User: The target is an XRE family transcriptional regulator: MTTKKAPCSMNPRARTESAQVIRGFRPDRLRELRKEAGLNQGEFARVLDVARSVPWYWEQGRSPEVERLPAIAEALGVPIDEIVYVDPAERLPSDLRVRKGLNRVQLARLCGLSTTALSSFERAESKACNVEHAQRIAPVLGVSFEELREAWQRARTRPPGAPA

The starting minibinder is: MEEEEEEEEIRRAVLKLVRRRRRLLRFLIKRGFSEEEIYRIIKRFFERHGVKDEEAVRRYFRKFMKELEAYEREEQ

Folding the sequences together gives this model.
Amino acid sequence: MTTKKAPCSMNPRARTESAQVIRGFRPDRLRELRKEAGLNQGEFARVLDVARSVPWYWEQGRSPEVERLPAIAEALGVPIDEIVYVDPAERLPSDLRVRKGLNRVQLARLCGLSTTALSSFERAESKACNVEHAQRIAPVLGVSFEELREAWQRARTRPPGAPA
Amino acid sequence: MEEEEEEEEIRRAVLKLVRRRRRLLRFLIKRGFSEEEIYRIIKRFFERHGVKDEEAVRRYFRKFMKELEAYEREEQ
Repeated sequence: MTTKKAPCSMNPRARTESAQVIRGFRPDRLRELRKEAGLNQGEFARVLDVARSVPWYWEQGRSPEVERLPAIAEALGVPIDEIVYVDPAERLPSDLRVRKGLNRVQLARLCGLSTTALSSFERAESKACNVEHAQRIAPVLGVSFEELREAWQRARTRPPGAPA
Repeated sequence: MEEEEEEEEIRRAVLKLVRRRRRLLRFLIKRGFSEEEIYRIIKRFFERHGVKDEEAVRRYFRKFMKELEAYEREEQ
């Protein structure tokens, strides 16, 4: 069933803006790897089928879209971890997802969850980690249930205002 | 003796570059880069990995392009 959206005023742009930041994105490393591949910025944009200015913005610190990370890493011949890195002891559930280059819609689909349920899980909104959801999510992310539960707990106890 | 060591070093560099470049070259072909544009990208790649002998770069570029064309035909 499709829902009709109001055309403008209730759009949560502020949340979209904060969701554009990828924790652990390494713009200096991206620049180094692009140069090592022999590409100037215009050629890199052309390879990735993005506007010519886009790699410049990435190299200034603007995060790429999460789902573009696999193509970027593939073009550069490196794993995603070379361009996005969060200390394993600090990883949140969203960091585990980003390491796979999956946006929330993609991961939710793979897990058989609604996007809302996945977002709620990542923000740790319940009082306890939802075991059923964690059991669906962990194998898709290639992590153990315990690793995902620990990441969930870190999200649960994050400082007020800290992003999930 | 020196030629054998140099040839082996070049061979190792080429194998490393082929592993890292195959996916990039697929993108380059898909995006319609000319052969000259691809050569310049590959030359810069070799230079950054310590291979500056232009004759060697051209030789491996031609060999690599033939192999890539054969590979792309097989995938069709």

How does it sit?

Expert: Two binder helices and their connecting loop cover a patch around target Leu39 and Val47, with salt bridges to target Glu43, Arg46 and Glu74. All structures and binding outcomes here are computer predictions, not measurements.

User: What do F27I and L28M do?

Expert: In the first helix, Phe27 lies against target Val47, Glu74 and Ala75, while Leu28 grazes Val47. The pair comes out ahead in the prediction and becomes the working design. Ile27 keeps only Val47, and Met28 still grazes it, so the contacts don't explain the gain.

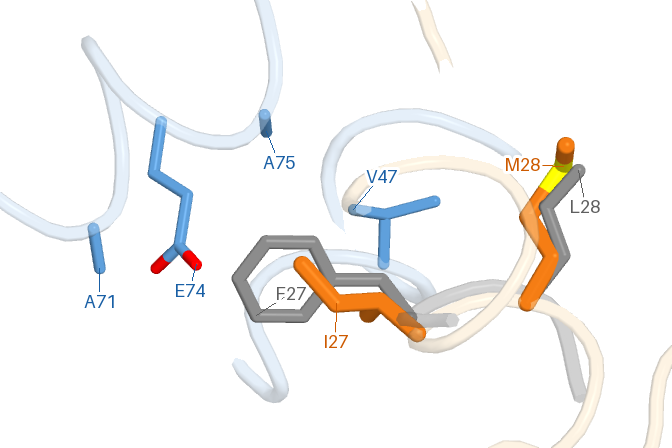
F27I and L28M near target Val47, Glu74 and Ala75, with old side chains gray, new ones orange and target residues blue. Throughout, dashed lines are the polar contacts of just the one model drawn; the text follows the consensus of the predictions, so the two can differ.

User: And F33K with E37I?

Expert: Phe33, in the loop, covers target Glu43, Arg46 and Val47; Glu37, in the second helix, forms a salt bridge with Arg46. Predicted affinity decreases sharply, with no reliable placement of the binder. Trading an aromatic ring and a matched charge for lysine and isoleucine probably spoils the fit around target Arg46.

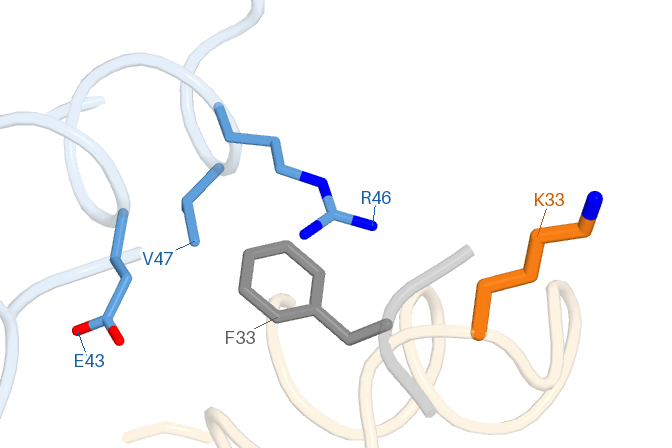
F33K overlaid on the earlier pose, beside target Glu43, Arg46 and Val47.

User: What about E9R, R23I, R31K and I42A?

Expert: Arg23 pairs with target Glu74, and Arg31 hydrogen-bonds to the backbone of target Arg46 and Val47. Glu9 and Ile42 make no lasting contact. Predicted affinity increases, and all four mutations are kept. Ile23 touches Glu74 without a salt bridge, Lys31 only brushes the target, and binder Arg21 gains a hydrogen bond to the target Glu36 backbone. That bond may help, but no single mutation can take the credit.

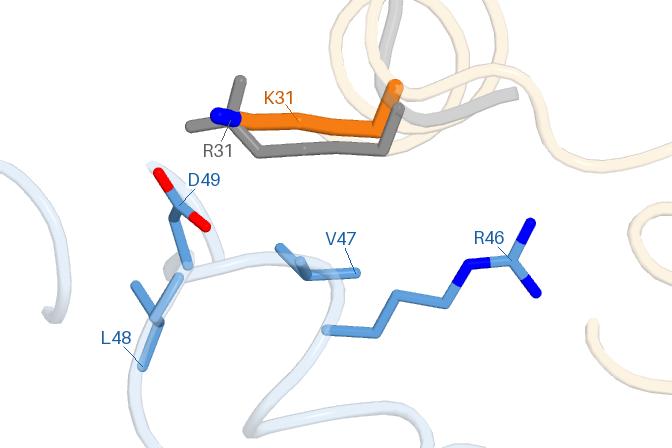
R31K beside target Arg46, Val47 and Asp49.

User: How about R21F and E37K?

Expert: Arg21, in the first helix, hydrogen-bonds to the backbone of target Glu36 and Leu76 and touches Ala37; binder Glu37 pairs with target Arg46. This step falls far behind in the prediction, and its pose is uncertain. Phenylalanine cannot donate those bonds, and lysine would face a like charge, so either could be responsible.

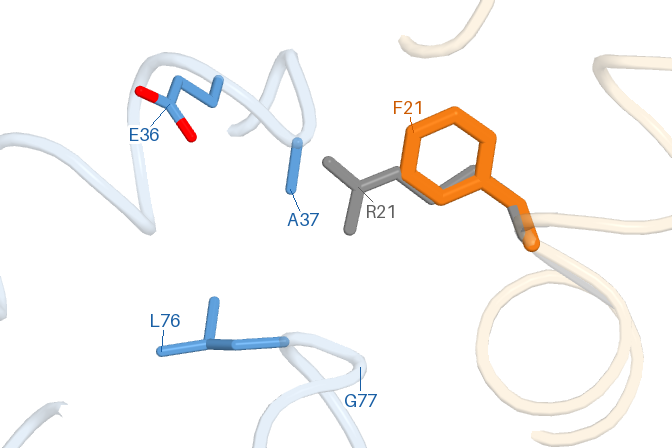
R21F overlaid on the earlier pose, near target Glu36, Ala37 and Leu76.

User: What happens with I23Y and L24I?

Expert: Ile23 touches target Glu74, and neighboring Leu24 rests on target Leu39 and Val47. Predicted affinity decreases. Tyr23 adds a hydrogen bond to Glu74, but Ile24 trades Leu39 for Ala75, and binder Arg21 loses its bond to target Glu36. Those losses may outweigh the new bond.

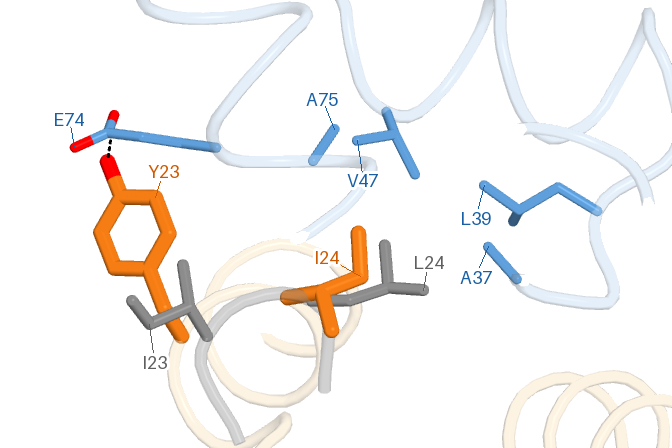
I23Y and L24I near target Leu39, Val47, Glu74 and Ala75.

User: And F33I with R48F?

Expert: Phe33 sits over target Arg46 and Val47, while Arg48, in the second helix, lies along target Lys35 and Glu36. The variant comes out behind in the prediction. Ile33 retains only Arg46, Phe48 only Glu36, and binder Gly32 loses its backbone bond to Arg46. A smaller side chain may seat the loop less well, though the mutations can't be separated.

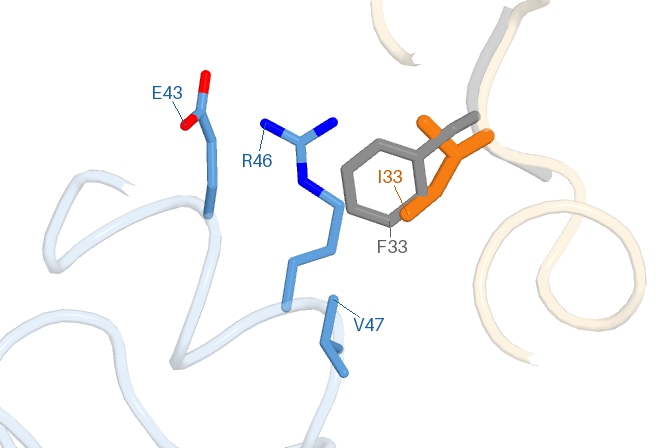
F33I beside target Glu43, Arg46 and Val47.

User: What about I27V, K31P, E37D and R48Y?

Expert: Ile27 touches target Val47 and Ala75, and Lys31 skims target Arg46, Val47 and Asp49. Binder Glu37 pairs with target Arg46, and Arg48 meets target Lys35 and Glu36. Predicted affinity decreases steeply. Val27, Asp37 and Tyr48 keep those partners, but Pro31 makes no contact and binder Arg21 loses its backbone bonds. Proline may distort the end of the first helix.

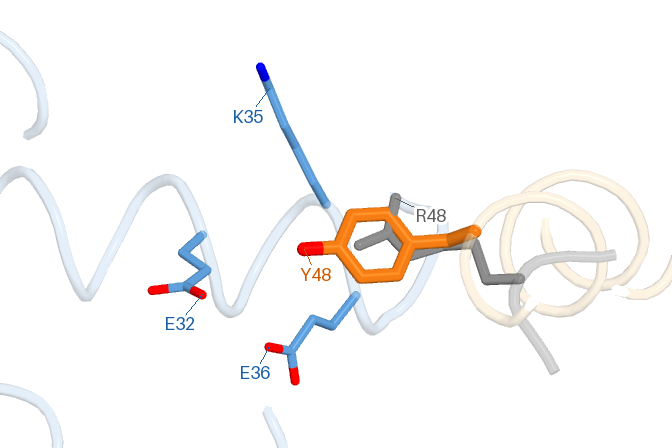
R48Y near target Glu32, Lys35 and Glu36.

User: Next, L24Y, F33H, R44M and R48F?

Expert: Leu24 and Phe33 flank target Val47, and Arg48 touches target Lys35 and Glu36. Arg44, in the second helix, bonds to the target Gly38 backbone and pairs with Glu43. The prediction puts this far behind, with no dependable binding arrangement. Methionine cannot replace arginine's polar bonds, and both hydrophobic contacts change too, so the cause may be shared.

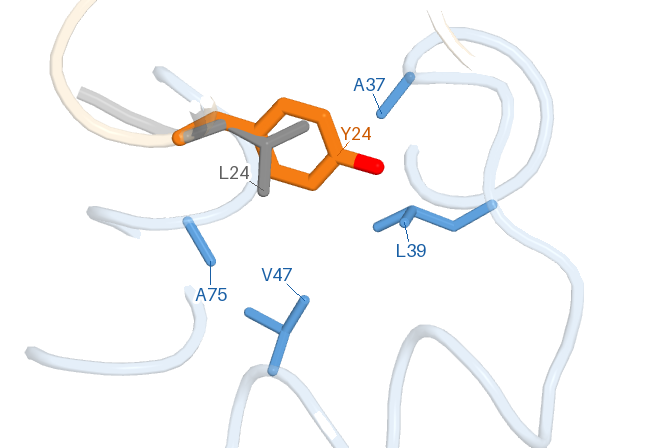
L24Y overlaid on the earlier pose, near target Leu39, Val47 and Ala75.

User: What does L24R do alone?

Expert: It replaces the leucine resting on target Leu39 and Val47. Predicted affinity decreases greatly. Arg24 leaves both and bonds to the target Ala37 backbone instead, suggesting that a polar bond cannot make up for the lost hydrophobic contact.

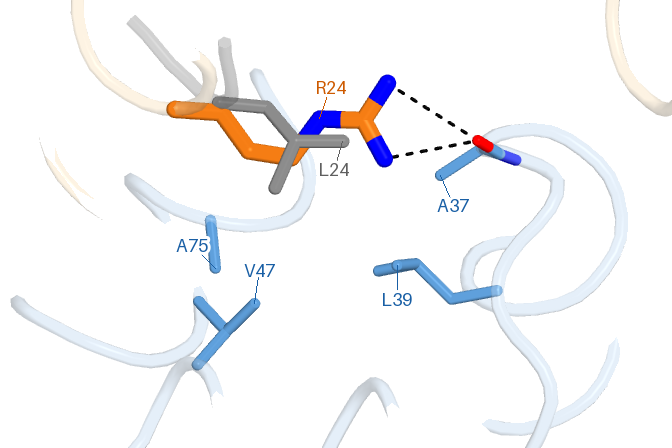
L24R near target Ala37, Leu39 and Val47.

User: And H49R?

Expert: His49, in the second helix, has no regular contact with the target. The mutation comes out ahead in the prediction and joins the working design. Arg49 makes no lasting contact either. Target Glu43 gains a contact with binder Phe33 and loses one with Ile41, but these shifts offer no clear explanation.

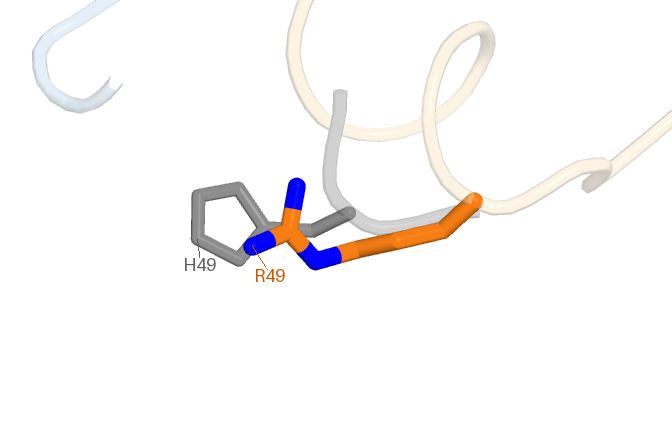
H49R with the old binder overlaid on the new pose and no target residue close enough to draw.

User: What about D53S?

Expert: Asp53 lies in a binder loop, clear of the target. Predicted affinity decreases. Ser53 also stays clear, while binder Arg21 loses its bond to target Glu36 and the second helix gains contacts. The effect is presumably indirect.

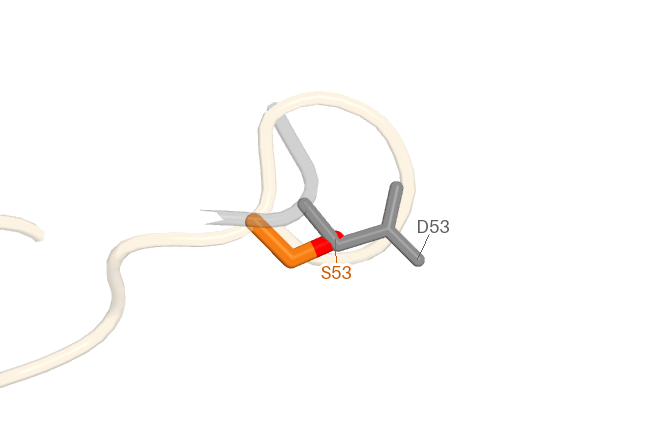
D53S, with no target residue close enough to draw.

User: How do M28N and K31N fare?

Expert: Met28 now leans on target Leu39, and Lys31 brushes target Arg46, Val47 and Asp49. The pair lands far behind in the prediction, without a trustworthy pose. Short, polar asparagine probably suits Leu39 poorly, and two asparagines may weaken the helix.

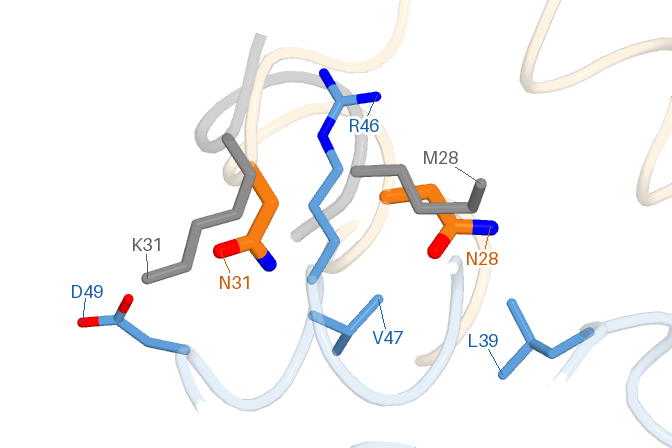
M28N and K31N near target Leu39, Arg46, Val47 and Asp49.

User: And R21Q with I41V?

Expert: Arg21 bonds to the backbone of target Glu36 and Leu76; Ile41, in the second helix, covers target Gly38 and Leu39. Predicted affinity decreases. Val41 keeps both partners, whereas Gln21 bonds only to the target Ala37 backbone. Glutamine's shorter reach and missing charge are plausible causes.

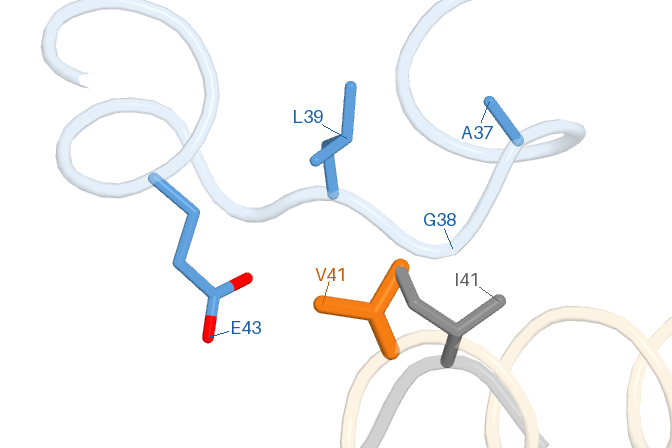
I41V beside target Gly38, Leu39 and Glu43.

User: What about L24I, I27D, E37Q and R44F?

Expert: Leu24 contacts target Leu39 and Val47, and Ile27 skims target Val47, Glu74 and Ala75. Binder Glu37 and Arg44 pair with target Arg46 and Glu43. This step comes out far behind in the prediction, with no settled pose. Removing both salt bridges while putting an acid near target Glu74 probably combines several penalties.

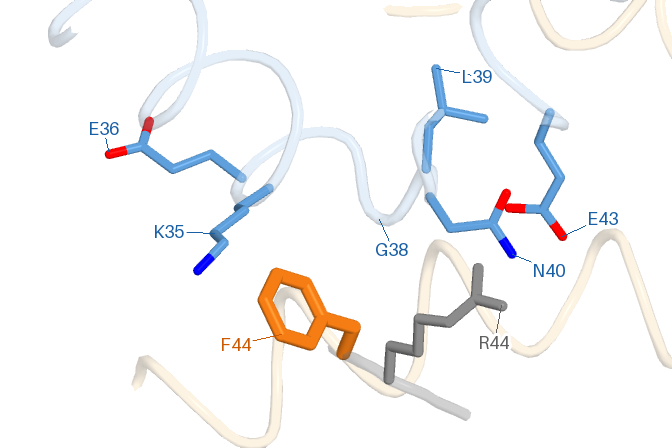
R44F near target Gly38, Leu39 and Glu43.

User: What does F45Y do?

Expert: Phe45, in the second helix, only grazes target Glu36. Predicted affinity is essentially unchanged, and Phe45 stays. Tyr45 makes no lasting contact, so the added hydroxyl seems to find no partner.

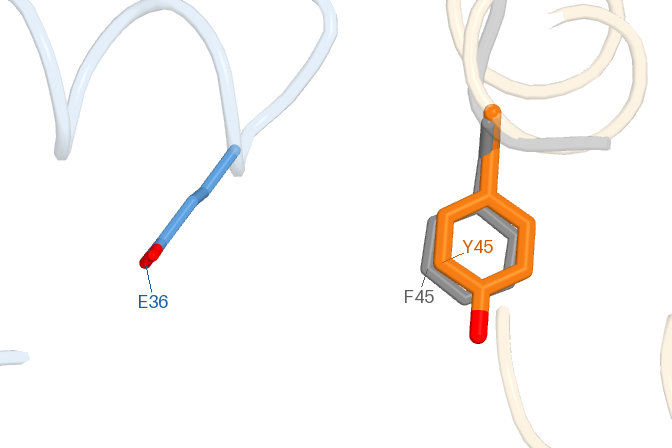
F45Y beside target Glu36.

User: And L24F?

Expert: Leu24 spans target Leu39 and Val47. Predicted affinity decreases sharply. Phe24 keeps Val47 but swaps Leu39 for Glu74 and Ala75, and binder Arg21 moves its backbone bonds to those same two target residues. The larger ring appears to shift the helix, so hydrophobicity alone seems insufficient.

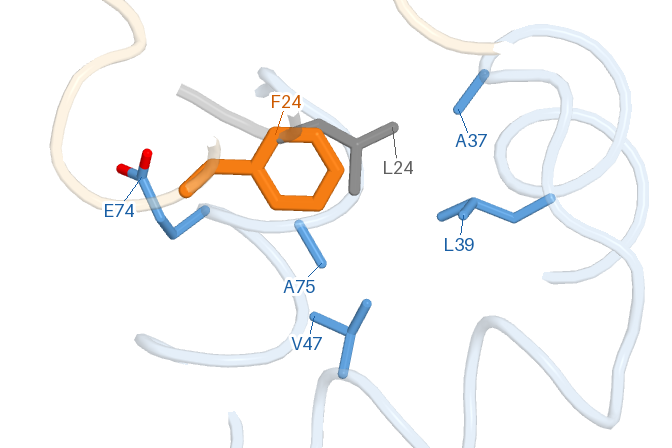
L24F near target Leu39, Val47, Glu74 and Ala75.

User: How about I41T?

Expert: Ile41 lies over target Gly38 and Leu39. The variant comes out about level in the prediction, and Ile41 is retained. Thr41 touches only Gly38, suggesting this position's contact with Leu39 is dispensable.

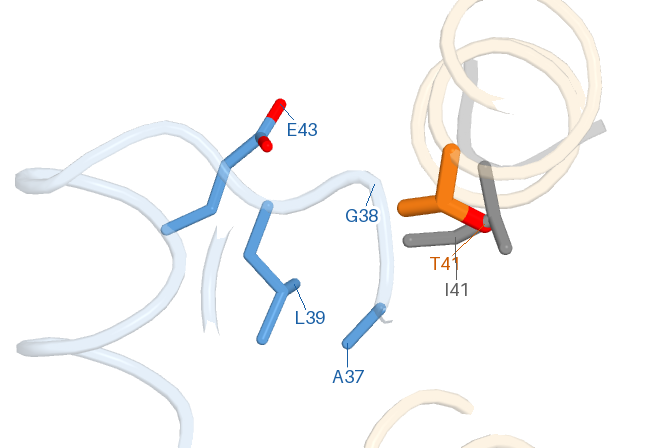
I41T beside target Gly38, Leu39 and Glu43.

User: And K31E?

Expert: Lys31 lightly touches target Arg46, Val47 and Asp49. This mutation comes out behind in the prediction. Glu31 sits close to target Asp49, and the two negative charges probably repel.

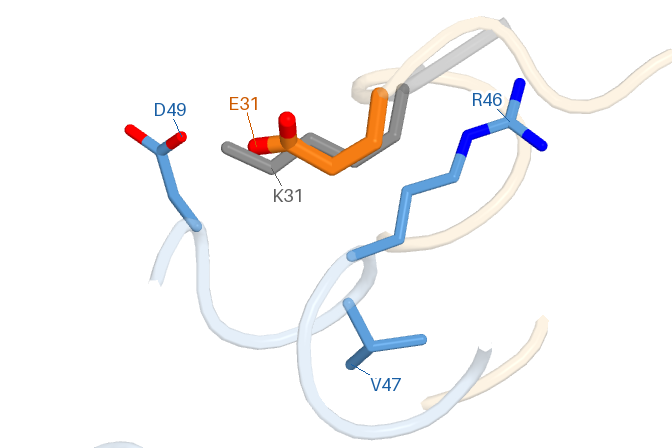
K31E near target Arg46, Val47 and Asp49.

User: Which design is best overall?

Expert: The working design carrying E9R, R23I, F27I, L28M, R31K, I42A and H49R comes out far ahead of the start in the prediction, with a confidently modelled interface.

Its sequence is: MEEEEEEERIRRAVLKLVRRRRILLRIMIKKGFSEEEIYRIAKRFFERRGVKDEEAVRRYFRKFMKELEAYEREEQ

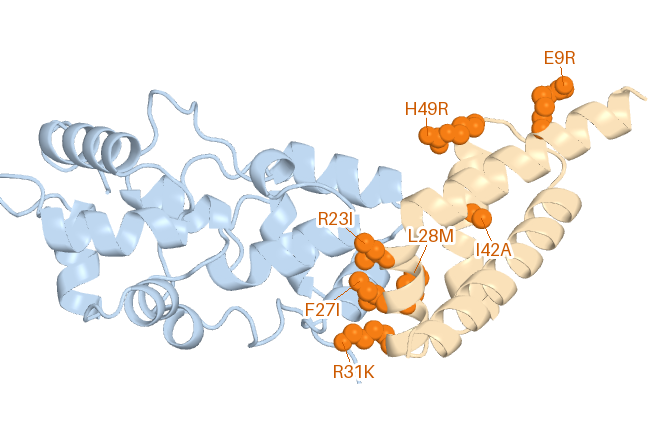
The whole final complex, with the target pale blue, the binder pale orange and side chains that differ from the start as orange spheres.

User: What does this target want from a binder?

Expert: The predictions favor a well-fitted hydrophobic center: binder Leu24 against target Leu39 and Val47, Met28 on Leu39, and aromatic Phe33 over Glu43, Arg46 and Val47. Binder Ile23 and Ile27 sit alongside, toward target Glu74.

Around that center they favor binder Arg21 bonding to the backbone of target Glu36 and Leu76, Glu37 and the Gly32 backbone holding target Arg46, and Arg44 engaging target Gly38 and Glu43. The evidence is firmest for Leu24, since the other interface side chains just named change only in combinations, if at all.

Binder position 41 tolerates threonine and 45 tyrosine, while Arg49 and Asp53 are preferred despite making no steady contact. The predictions argue against a charged or aromatic residue at 24, an acid at 31 near target Asp49, and combinations that strip away the salt bridges at 37 and 44.